The target is the peptidoglycan-binding protein LysM from Bifidobacterium.

Target sequence: MLRRVVMLLCAGALVWSGWNVAMPHRAESATGAIPVVNYTVQPGDTLWSYARQVTPRGASVTDTVDELMELNNFESASLQPGQTILVPERA

Starting minibinder: SRRRRFERFAERAEEQLEEIRERVEELEELAEETGDEEAVAPAKDALYDRQDAIEFQYFEEYLAANQ

This is the structural model for those sequences.
Amino acid sequence: MLRRVVMLLCAGALVWSGWNVAMPHRAESATGAIPVVNYTVQPGDTLWSYARQVTPRGASVTDTVDELMELNNFESASLQPGQTILVPERA
Amino acid sequence: SRRRRFERFAERAEEQLEEIRERVEELEELAEETGDEEAVAPAKDALYDRQDAIEFQYFEEYLAANQ
Repeated sequence: MLRRVVMLLCAGALVWSGWNVAMPHRAESATGAIPVVNYTVQPGDTLWSYARQVTPRGASVTDTVDELMELNNFESASLQPGQTILVPERA
Repeated sequence: SRRRRFERFAERAEEQLEEIRERVEELEELAEETGDEEAVAPAKDALYDRQDAIEFQYFEEYLAANQ
């Protein structure tokens, strides 16, 4: 019983993230949406590490850090384990 | 005082990043003119490694200065 509730909650989060990446919903038909992935911050993760992961070689990682802070309305660049962060997928 | 040190560090970092950007552009123009991308690839990779290192240190100094 409890496992099904947890699985539904997890499936909902995965569908939201995966659906926004692969197929625009009616809620996102306004503009060419950039797919975003929803991560749960793990111990050892930093805003830099998320930014580095999606920044092409040679591009500015610090610019990406600023974009992540703006997208997530973060007041601080420090992340806490268990915190949620939206990261836009790049080419 | 810590903020003042960060601001001086940030200024030097910005200058170094600008120099790196210019060197990469020179290497890319050279590769285009000669058709020899292999010749410039190691130099470009070294510059990109330096860029990442400078930006990472900038991020860590920013965190220390602001929280």

All structures and effects described here are computed predictions, and none comes from measurement.

## Trial 1: Positions 45, 55 and 56

Binder Asp45 pairs with target Arg57, and Glu55 hydrogen-bonds to target Ser60, Thr62 and the Val61 backbone. Both Glu55 and Phe56 rest on target Trp48. Should we expect D45Q/E55Q/F56M to boost binding?

Result: No, expect a steep decline. No reliable pose emerges, perhaps because acids are lost. The starting design remains the template, the best so far on which each trial builds.

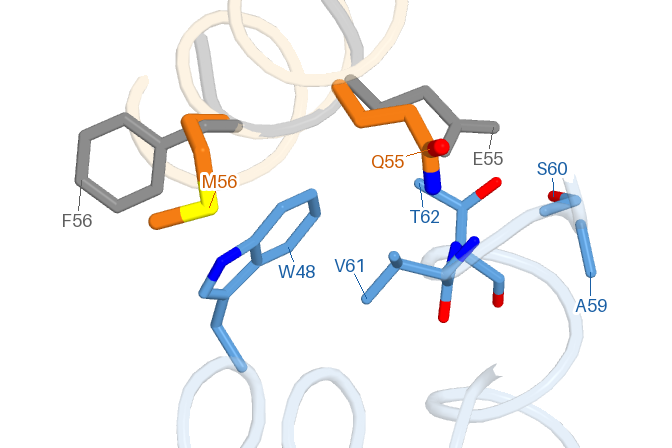
E55Q/F56M on the earlier pose near target Trp48, Ser60 and Thr62, with old side chains gray, new ones orange and target residues blue. Dashes in these pictures mark polar contacts in a single prediction; the text goes by what most predictions agree on, which may be fewer bonds.

## Trial 2: Position 45

Binder Asp45 makes a salt bridge and a backbone hydrogen bond with target Arg57. How does D45E rate?

Result: Neutral, most likely, so the template stands. Glutamate keeps both interactions, suggesting either acid fits. The pose shifts, bringing binder Tyr58 against target Leu2.

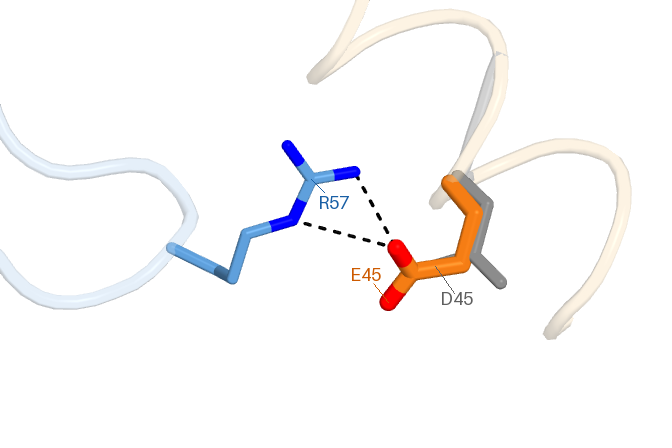
D45E beside target Arg57.

## Trial 3: Position 55

Binder Glu55 hydrogen-bonds to the target's Ser60–Thr62 stretch. Does the binder attach better after E55Q alone?

Result: No, it is predicted to attach less well, and its placement becomes uncertain. Glutamine is similar in size, so the charged carboxylate, a stronger hydrogen-bond acceptor, probably matters.

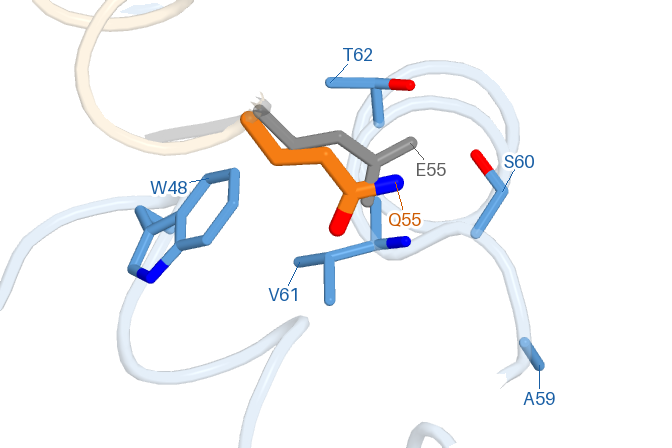
E55Q on the earlier pose near target Ser60, Val61 and Thr62.

## Trial 4: Positions 45, 48 and 52

Binder Asp45 pairs with target Arg57, Tyr48 lies against target Arg57 and Gly58, and Asp52 bridges target Arg52 and Arg57. How would binding shift with D45E/Y48F/D52E?

Result: It would probably strengthen, and this becomes the template. Those contacts persist, and the longer Glu52 also leans on target Arg52. Since D45E alone is neutral, the gain may come from the other replacements or the combination.

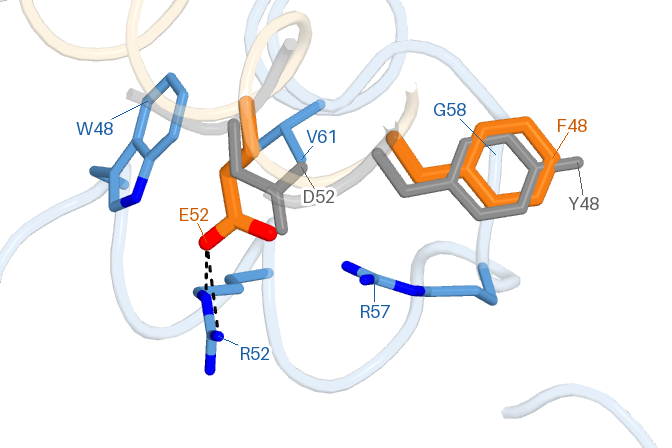
Y48F/D52E near target Arg52, Arg57 and Gly58.

## Trial 5: Positions 55, 56 and 62

Binder Glu55 and Phe56 touch target Trp48, while Tyr62 touches target Ala77. How would E55S/F56M/Y62H change engagement?

Result: Predicted engagement weakens sharply, with no dependable pose. Serine is short and uncharged, so it probably cannot replace Glu55's hydrogen bonds, though the other replacements may contribute.

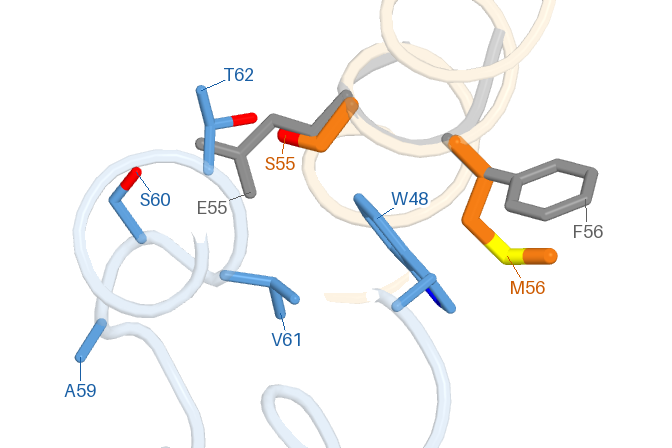
E55S/F56M on the earlier pose near target Trp48 and Ser60.

## Trial 6: Positions 48, 51 and 55

Binder Phe48 covers target Arg57 and Gly58, Gln51 hydrogen-bonds to the target backbone at Gly58 and Ala59, and Glu55 bonds just beyond. Should we expect F48N/Q51V/E55L to help?

Result: No, expect a large decline, with no settled pose. Valine and leucine side chains cannot hydrogen-bond, and asparagine lacks a ring. Any of these losses could matter.

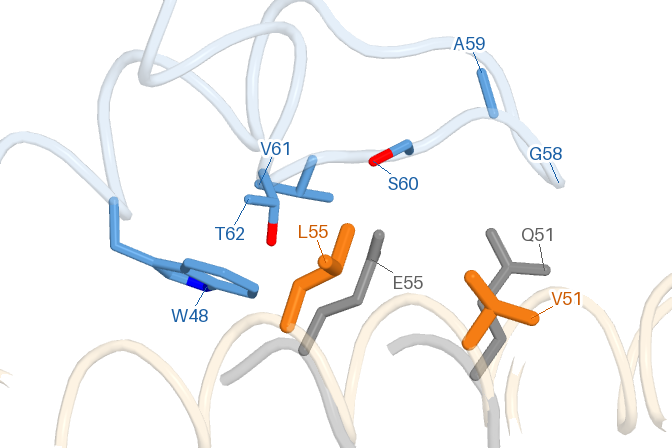
Q51V/E55L on the earlier pose near target Gly58, Ala59 and Ser60.

## Trial 7: Positions 45, 51 and 56

Binder Glu45 pairs with target Arg57, Gln51 bonds to the target backbone, and Phe56 meets target Trp48. How does E45T/Q51E/F56Y rate?

Result: Very harmful, most likely, and the pose is unresolved although Glu55 remains. Threonine cannot form a salt bridge and glutamate lacks glutamine's hydrogen-bond donor, both plausible causes.

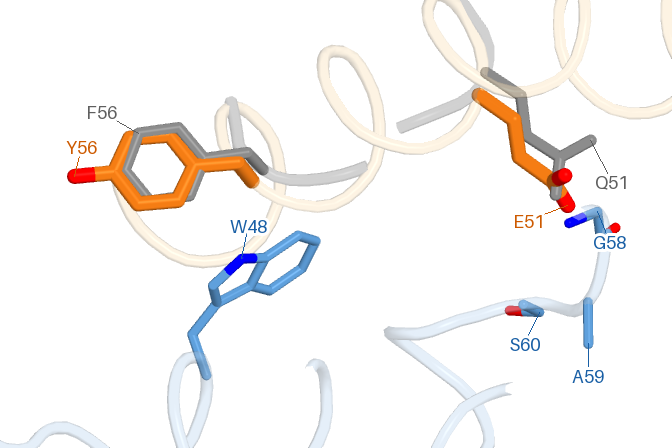
Q51E/F56Y on the earlier pose near target Trp48, Gly58 and Ala59.

## Trial 8: Positions 52, 55 and 67

Binder Glu52 pairs with target Arg52 and Arg57, Glu55 bonds to target Ser60 and Val61, and Gln67 grazes target Ser78. Does the binder attach better after E52M/E55Q/Q67P?

Result: No, it is predicted to attach far less well, without a trustworthy pose. E55Q is unfavorable alone, and losing Glu52's charge may compound the damage.

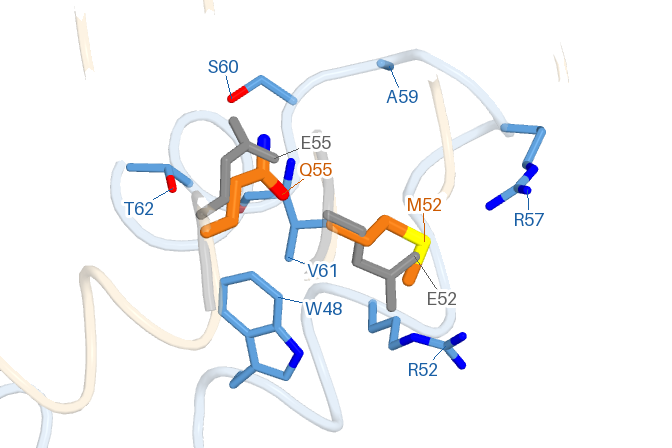
E52M/E55Q on the earlier pose near target Arg52, Arg57 and Ser60.

## Trial 9: Position 29

Binder Glu29, in the first helix, has no lasting target contact. How would binding shift with E29R?

Result: It would probably not shift, and the template stands. Arginine also finds no partner, which likely makes the charge reversal harmless.

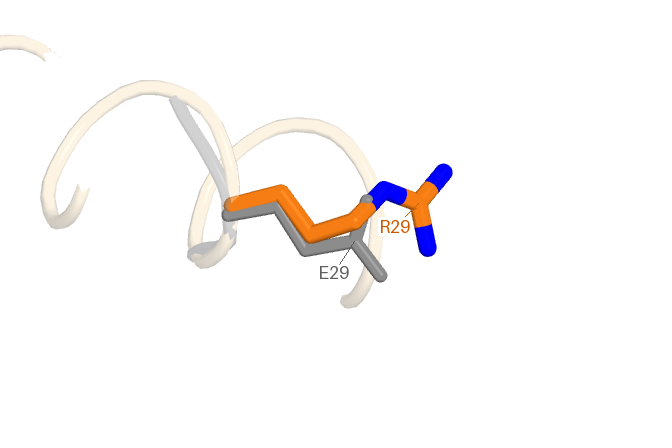
E29R, with no target residue close enough to draw.

## Trial 10: Position 65

Binder Ala65, near the second helix's end, makes no steady target contact. How would A65F change engagement?

Result: Predicted engagement strengthens, making this the template. Phenylalanine makes no steady contact either, so the contacts leave the gain unexplained.

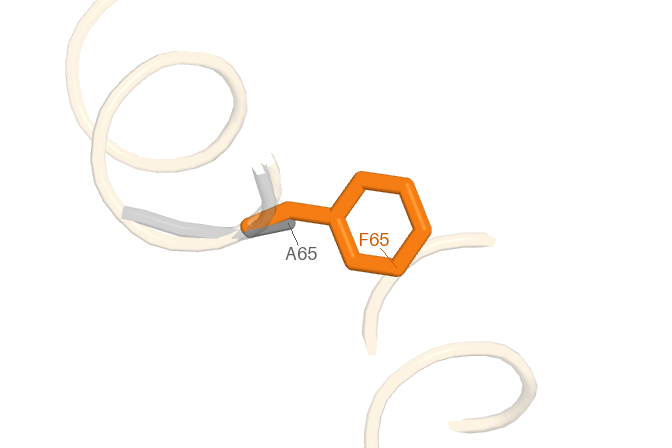
A65F, with no target residue close enough to draw.

## Trial 11: Positions 13, 15 and 56

Binder Ala13 and Glu15 lack stable target contacts, while Phe56 rests on target Trp48. Should we expect A13V/E15R/F56H to boost binding?

Result: Yes, a boost is likely, and the template takes all three. His56 keeps a ring against target Trp48, and binder Phe59 regains its starting contact with target Val65. Val13 and Arg15 find no partners. No replacement can be credited individually.

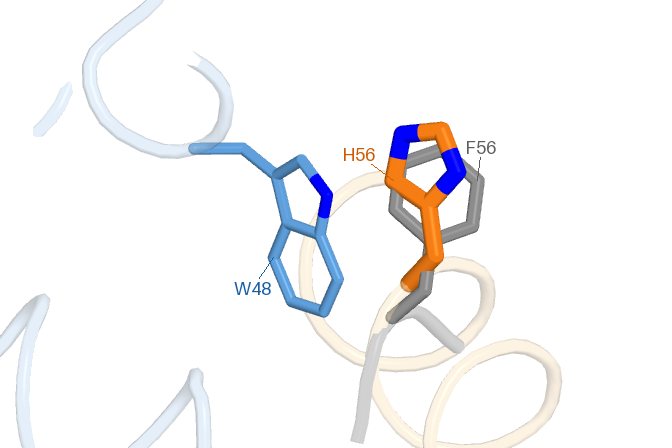
F56H beside target Trp48.

## Trial 12: Positions 48, 60 and 62

Binder Phe48 lies on target Arg57 and Gly58, Glu60 has no steady partner, and Tyr62 now only brushes target Ala77. How does F48W/E60L/Y62A rate?

Result: Beneficial, most likely, and it becomes the template. Binder Trp48 covers the same residues, while Leu60 and Ala62 hold no contacts. As the pose shifts, binder Leu63 reaches target Ser78 and Glu52 loses its bridge to target Arg57. The broader ring may suit arginine's flat guanidinium group, but its effect is not isolated.

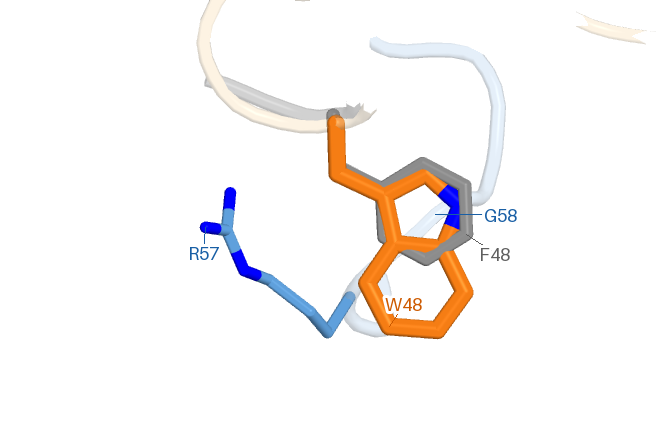
F48W beside target Arg57 and Gly58.

## Trial 13: Positions 13, 63 and 67

Binder Val13 has no steady partner, Leu63 nestles against target Ala77 and Ser78, and Gln67 grazes that serine. Does the binder attach better after V13Y/L63Y/Q67Y?

Result: No, it is predicted to attach far less well. In a shifted pose, Tyr63 instead meets target Val65, Asp66 and Met69, hydrogen-bonding to Asp66, and binder Glu55 presses on target Thr62. Tyr13 and Tyr67 only skim the target. The added bulk may displace a better fit, despite the new contacts.

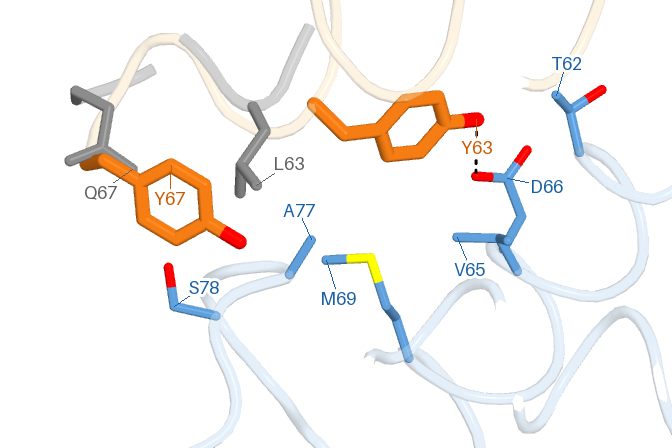
L63Y/Q67Y near target Val65, Asp66, Met69, Ala77 and Ser78.

## Trial 14: Position 55

Binder Glu55 hydrogen-bonds to target Ser60, Thr62 and the Val61 backbone. How would binding shift with E55D?

Result: It would likely weaken. Aspartate touches target Trp48 and Thr62 but keeps only the Val61 hydrogen bond. The pose moves, and binder Leu63 leaves target Ser78. Together with E55Q, this suggests the site needs both charge and reach.

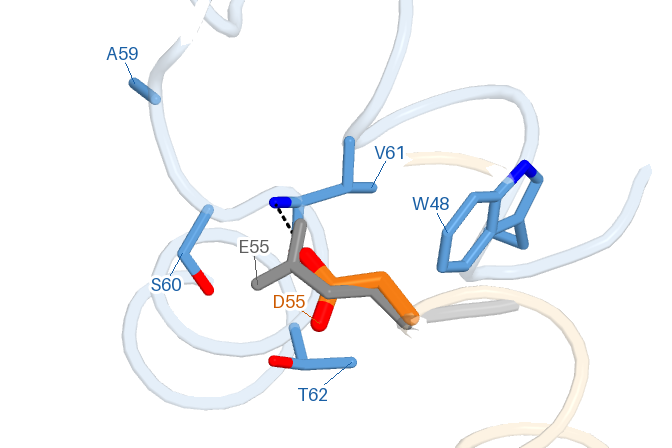
E55D near target Trp48, Ser60, Val61 and Thr62.

## Trial 15: Position 10

Binder Ala10 lightly touches target Met7. How would A10R change engagement?

Result: Predicted engagement is unchanged, so the template stays. Arginine holds no steady contact, suggesting that the light touch contributes little.

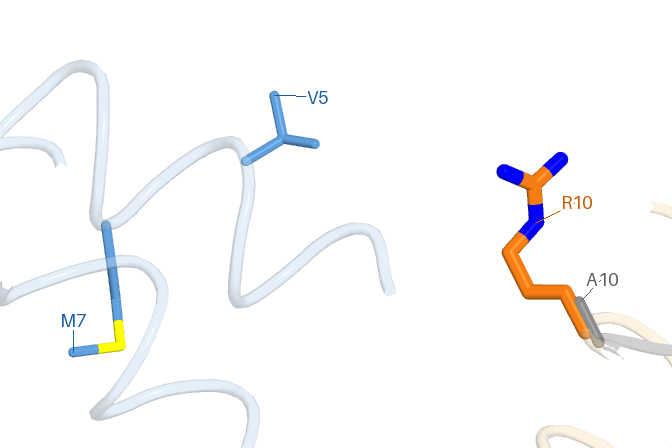
A10R near target Val5 and Met7.

## Trial 16: Positions 10, 11 and 59

Binder Ala10 grazes target Met7, Glu11 has no steady partner, and Phe59 sits against target Leu47, Trp48 and Val65. Should we expect A10K/E11Q/F59L to help?

Result: No, expect a decline. Leu59 loses target Leu47, while Lys10 and Gln11 hold no contacts. The pose shifts, letting binder Glu52 reach target Trp48 and Arg57, and Glu55 rest on target Thr62. Leucine may underfill this hydrophobic patch, though it is not tested alone.

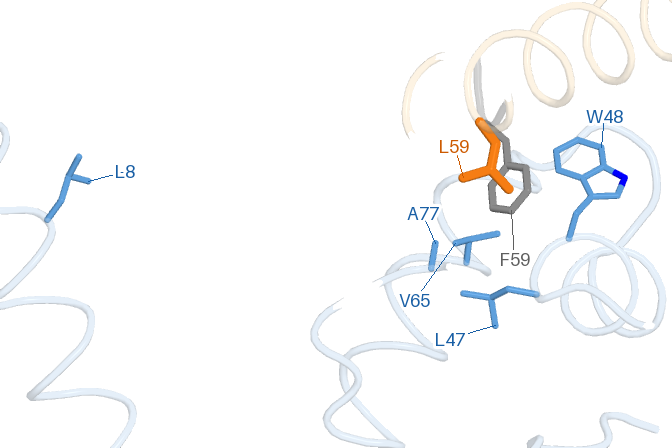
F59L near target Leu47, Trp48 and Val65.

## Trial 17: Position 14

Binder Glu14, in the first helix, has no persistent target contact. How does E14A rate?

Result: Neutral, most likely, and it is not kept. The pose shifts, but alanine gains no contact, and the acid appears dispensable.

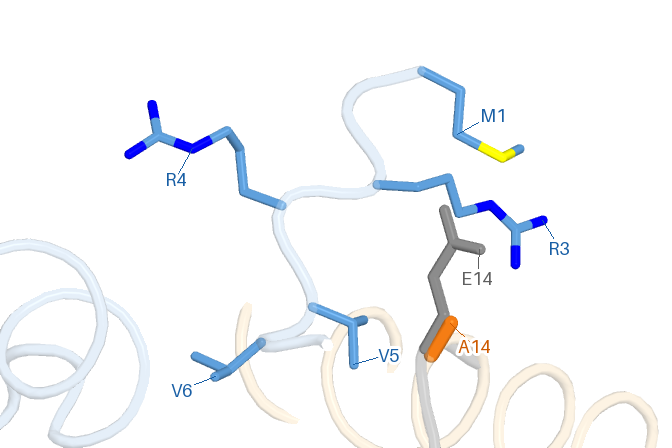
E14A near target Arg3, Arg4 and Val5.

## Trial 18: Positions 52, 58 and 65

Binder Glu52 pairs with target Arg52, Tyr58 rests on target Met7, and Phe65 has no steady partner. Does the binder attach better after E52R/Y58F/F65R?

Result: No, it is predicted to attach much less well, with no credible pose. Placing arginine opposite arginine probably turns attraction into repulsion, although the previously favorable Phe65 and Tyr58's hydroxyl are also lost.

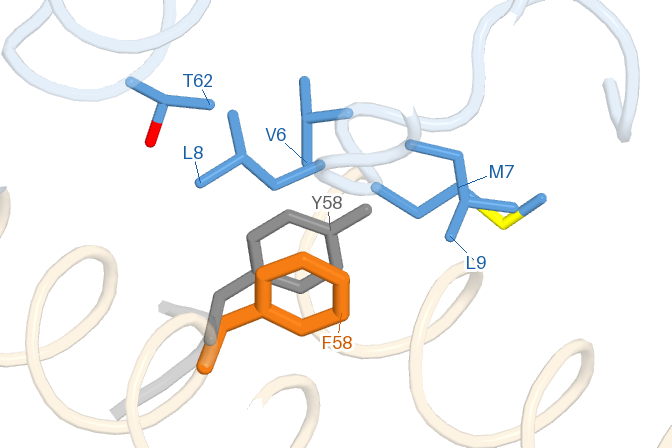
Y58F on the earlier pose near target Met7.

## Trial 19: Position 14

Binder Glu14 still lacks a steady target partner. How would binding shift with E14M?

Result: It would probably not shift, and the template stands. Methionine, like alanine, finds no lasting contact, so this position seems tolerant.

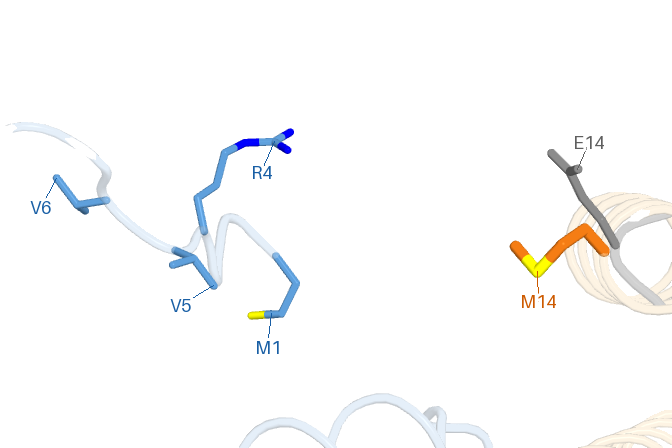
E14M near target Met1, Arg4 and Val5.

## What the target wants

The best design comes from trial 12 and carries A13V/E15R/D45E/Y48W/D52E/F56H/E60L/Y62A/A65F. Its predicted binding is far better than the start's, with a confidently modelled interface.

Final sequence: SRRRRFERFAERVERQLEEIRERVEELEELAEETGDEEAVAPAKEALWDRQEAIEHQYFLEALAFNQ

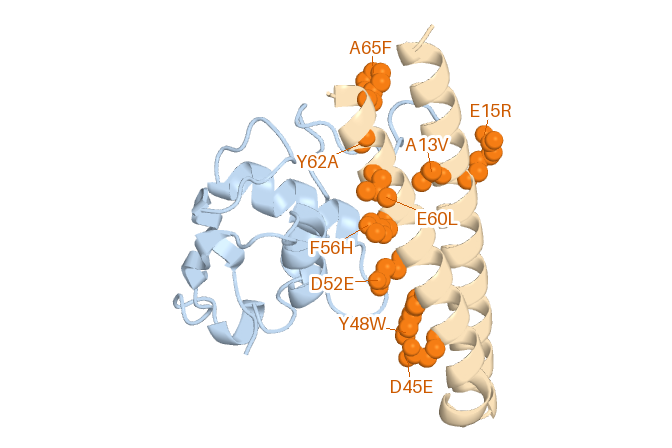
The final complex, with the target pale blue, the binder pale orange and side chains that differ from the start as orange spheres.

The predictions favor an interface carried by the binder's second helix. Glu55 has the clearest support: it hydrogen-bonds to target Ser60, Val61 and Thr62, and every variant replacing it fares worse. Acids at binder positions 45 and 49 pair with target Arg57, and Glu52 pairs with target Arg52. Gln51 supplies hydrogen bonds to the target's Gly58–Ala59 backbone.

Around these polar contacts, the favored binder has rings: tryptophan at 48 over target Arg57 and Gly58, histidine at 56 against target Trp48, and phenylalanine at 59 on target Leu47, Trp48 and Val65. Binder Tyr58 meets target Met7, and Leu63 fits target Ala77 and Ser78. Phenylalanine at binder position 65 is favored for no evident reason, while positions 10, 14 and 29 tolerate the single replacements tried.

The predictions argue against shortening or neutralizing binder Glu55. Less firmly, since these replacements come in groups, they also disfavor removing the acids facing the target's arginines, replacing Gln51, shrinking Phe59 or enlarging Leu63.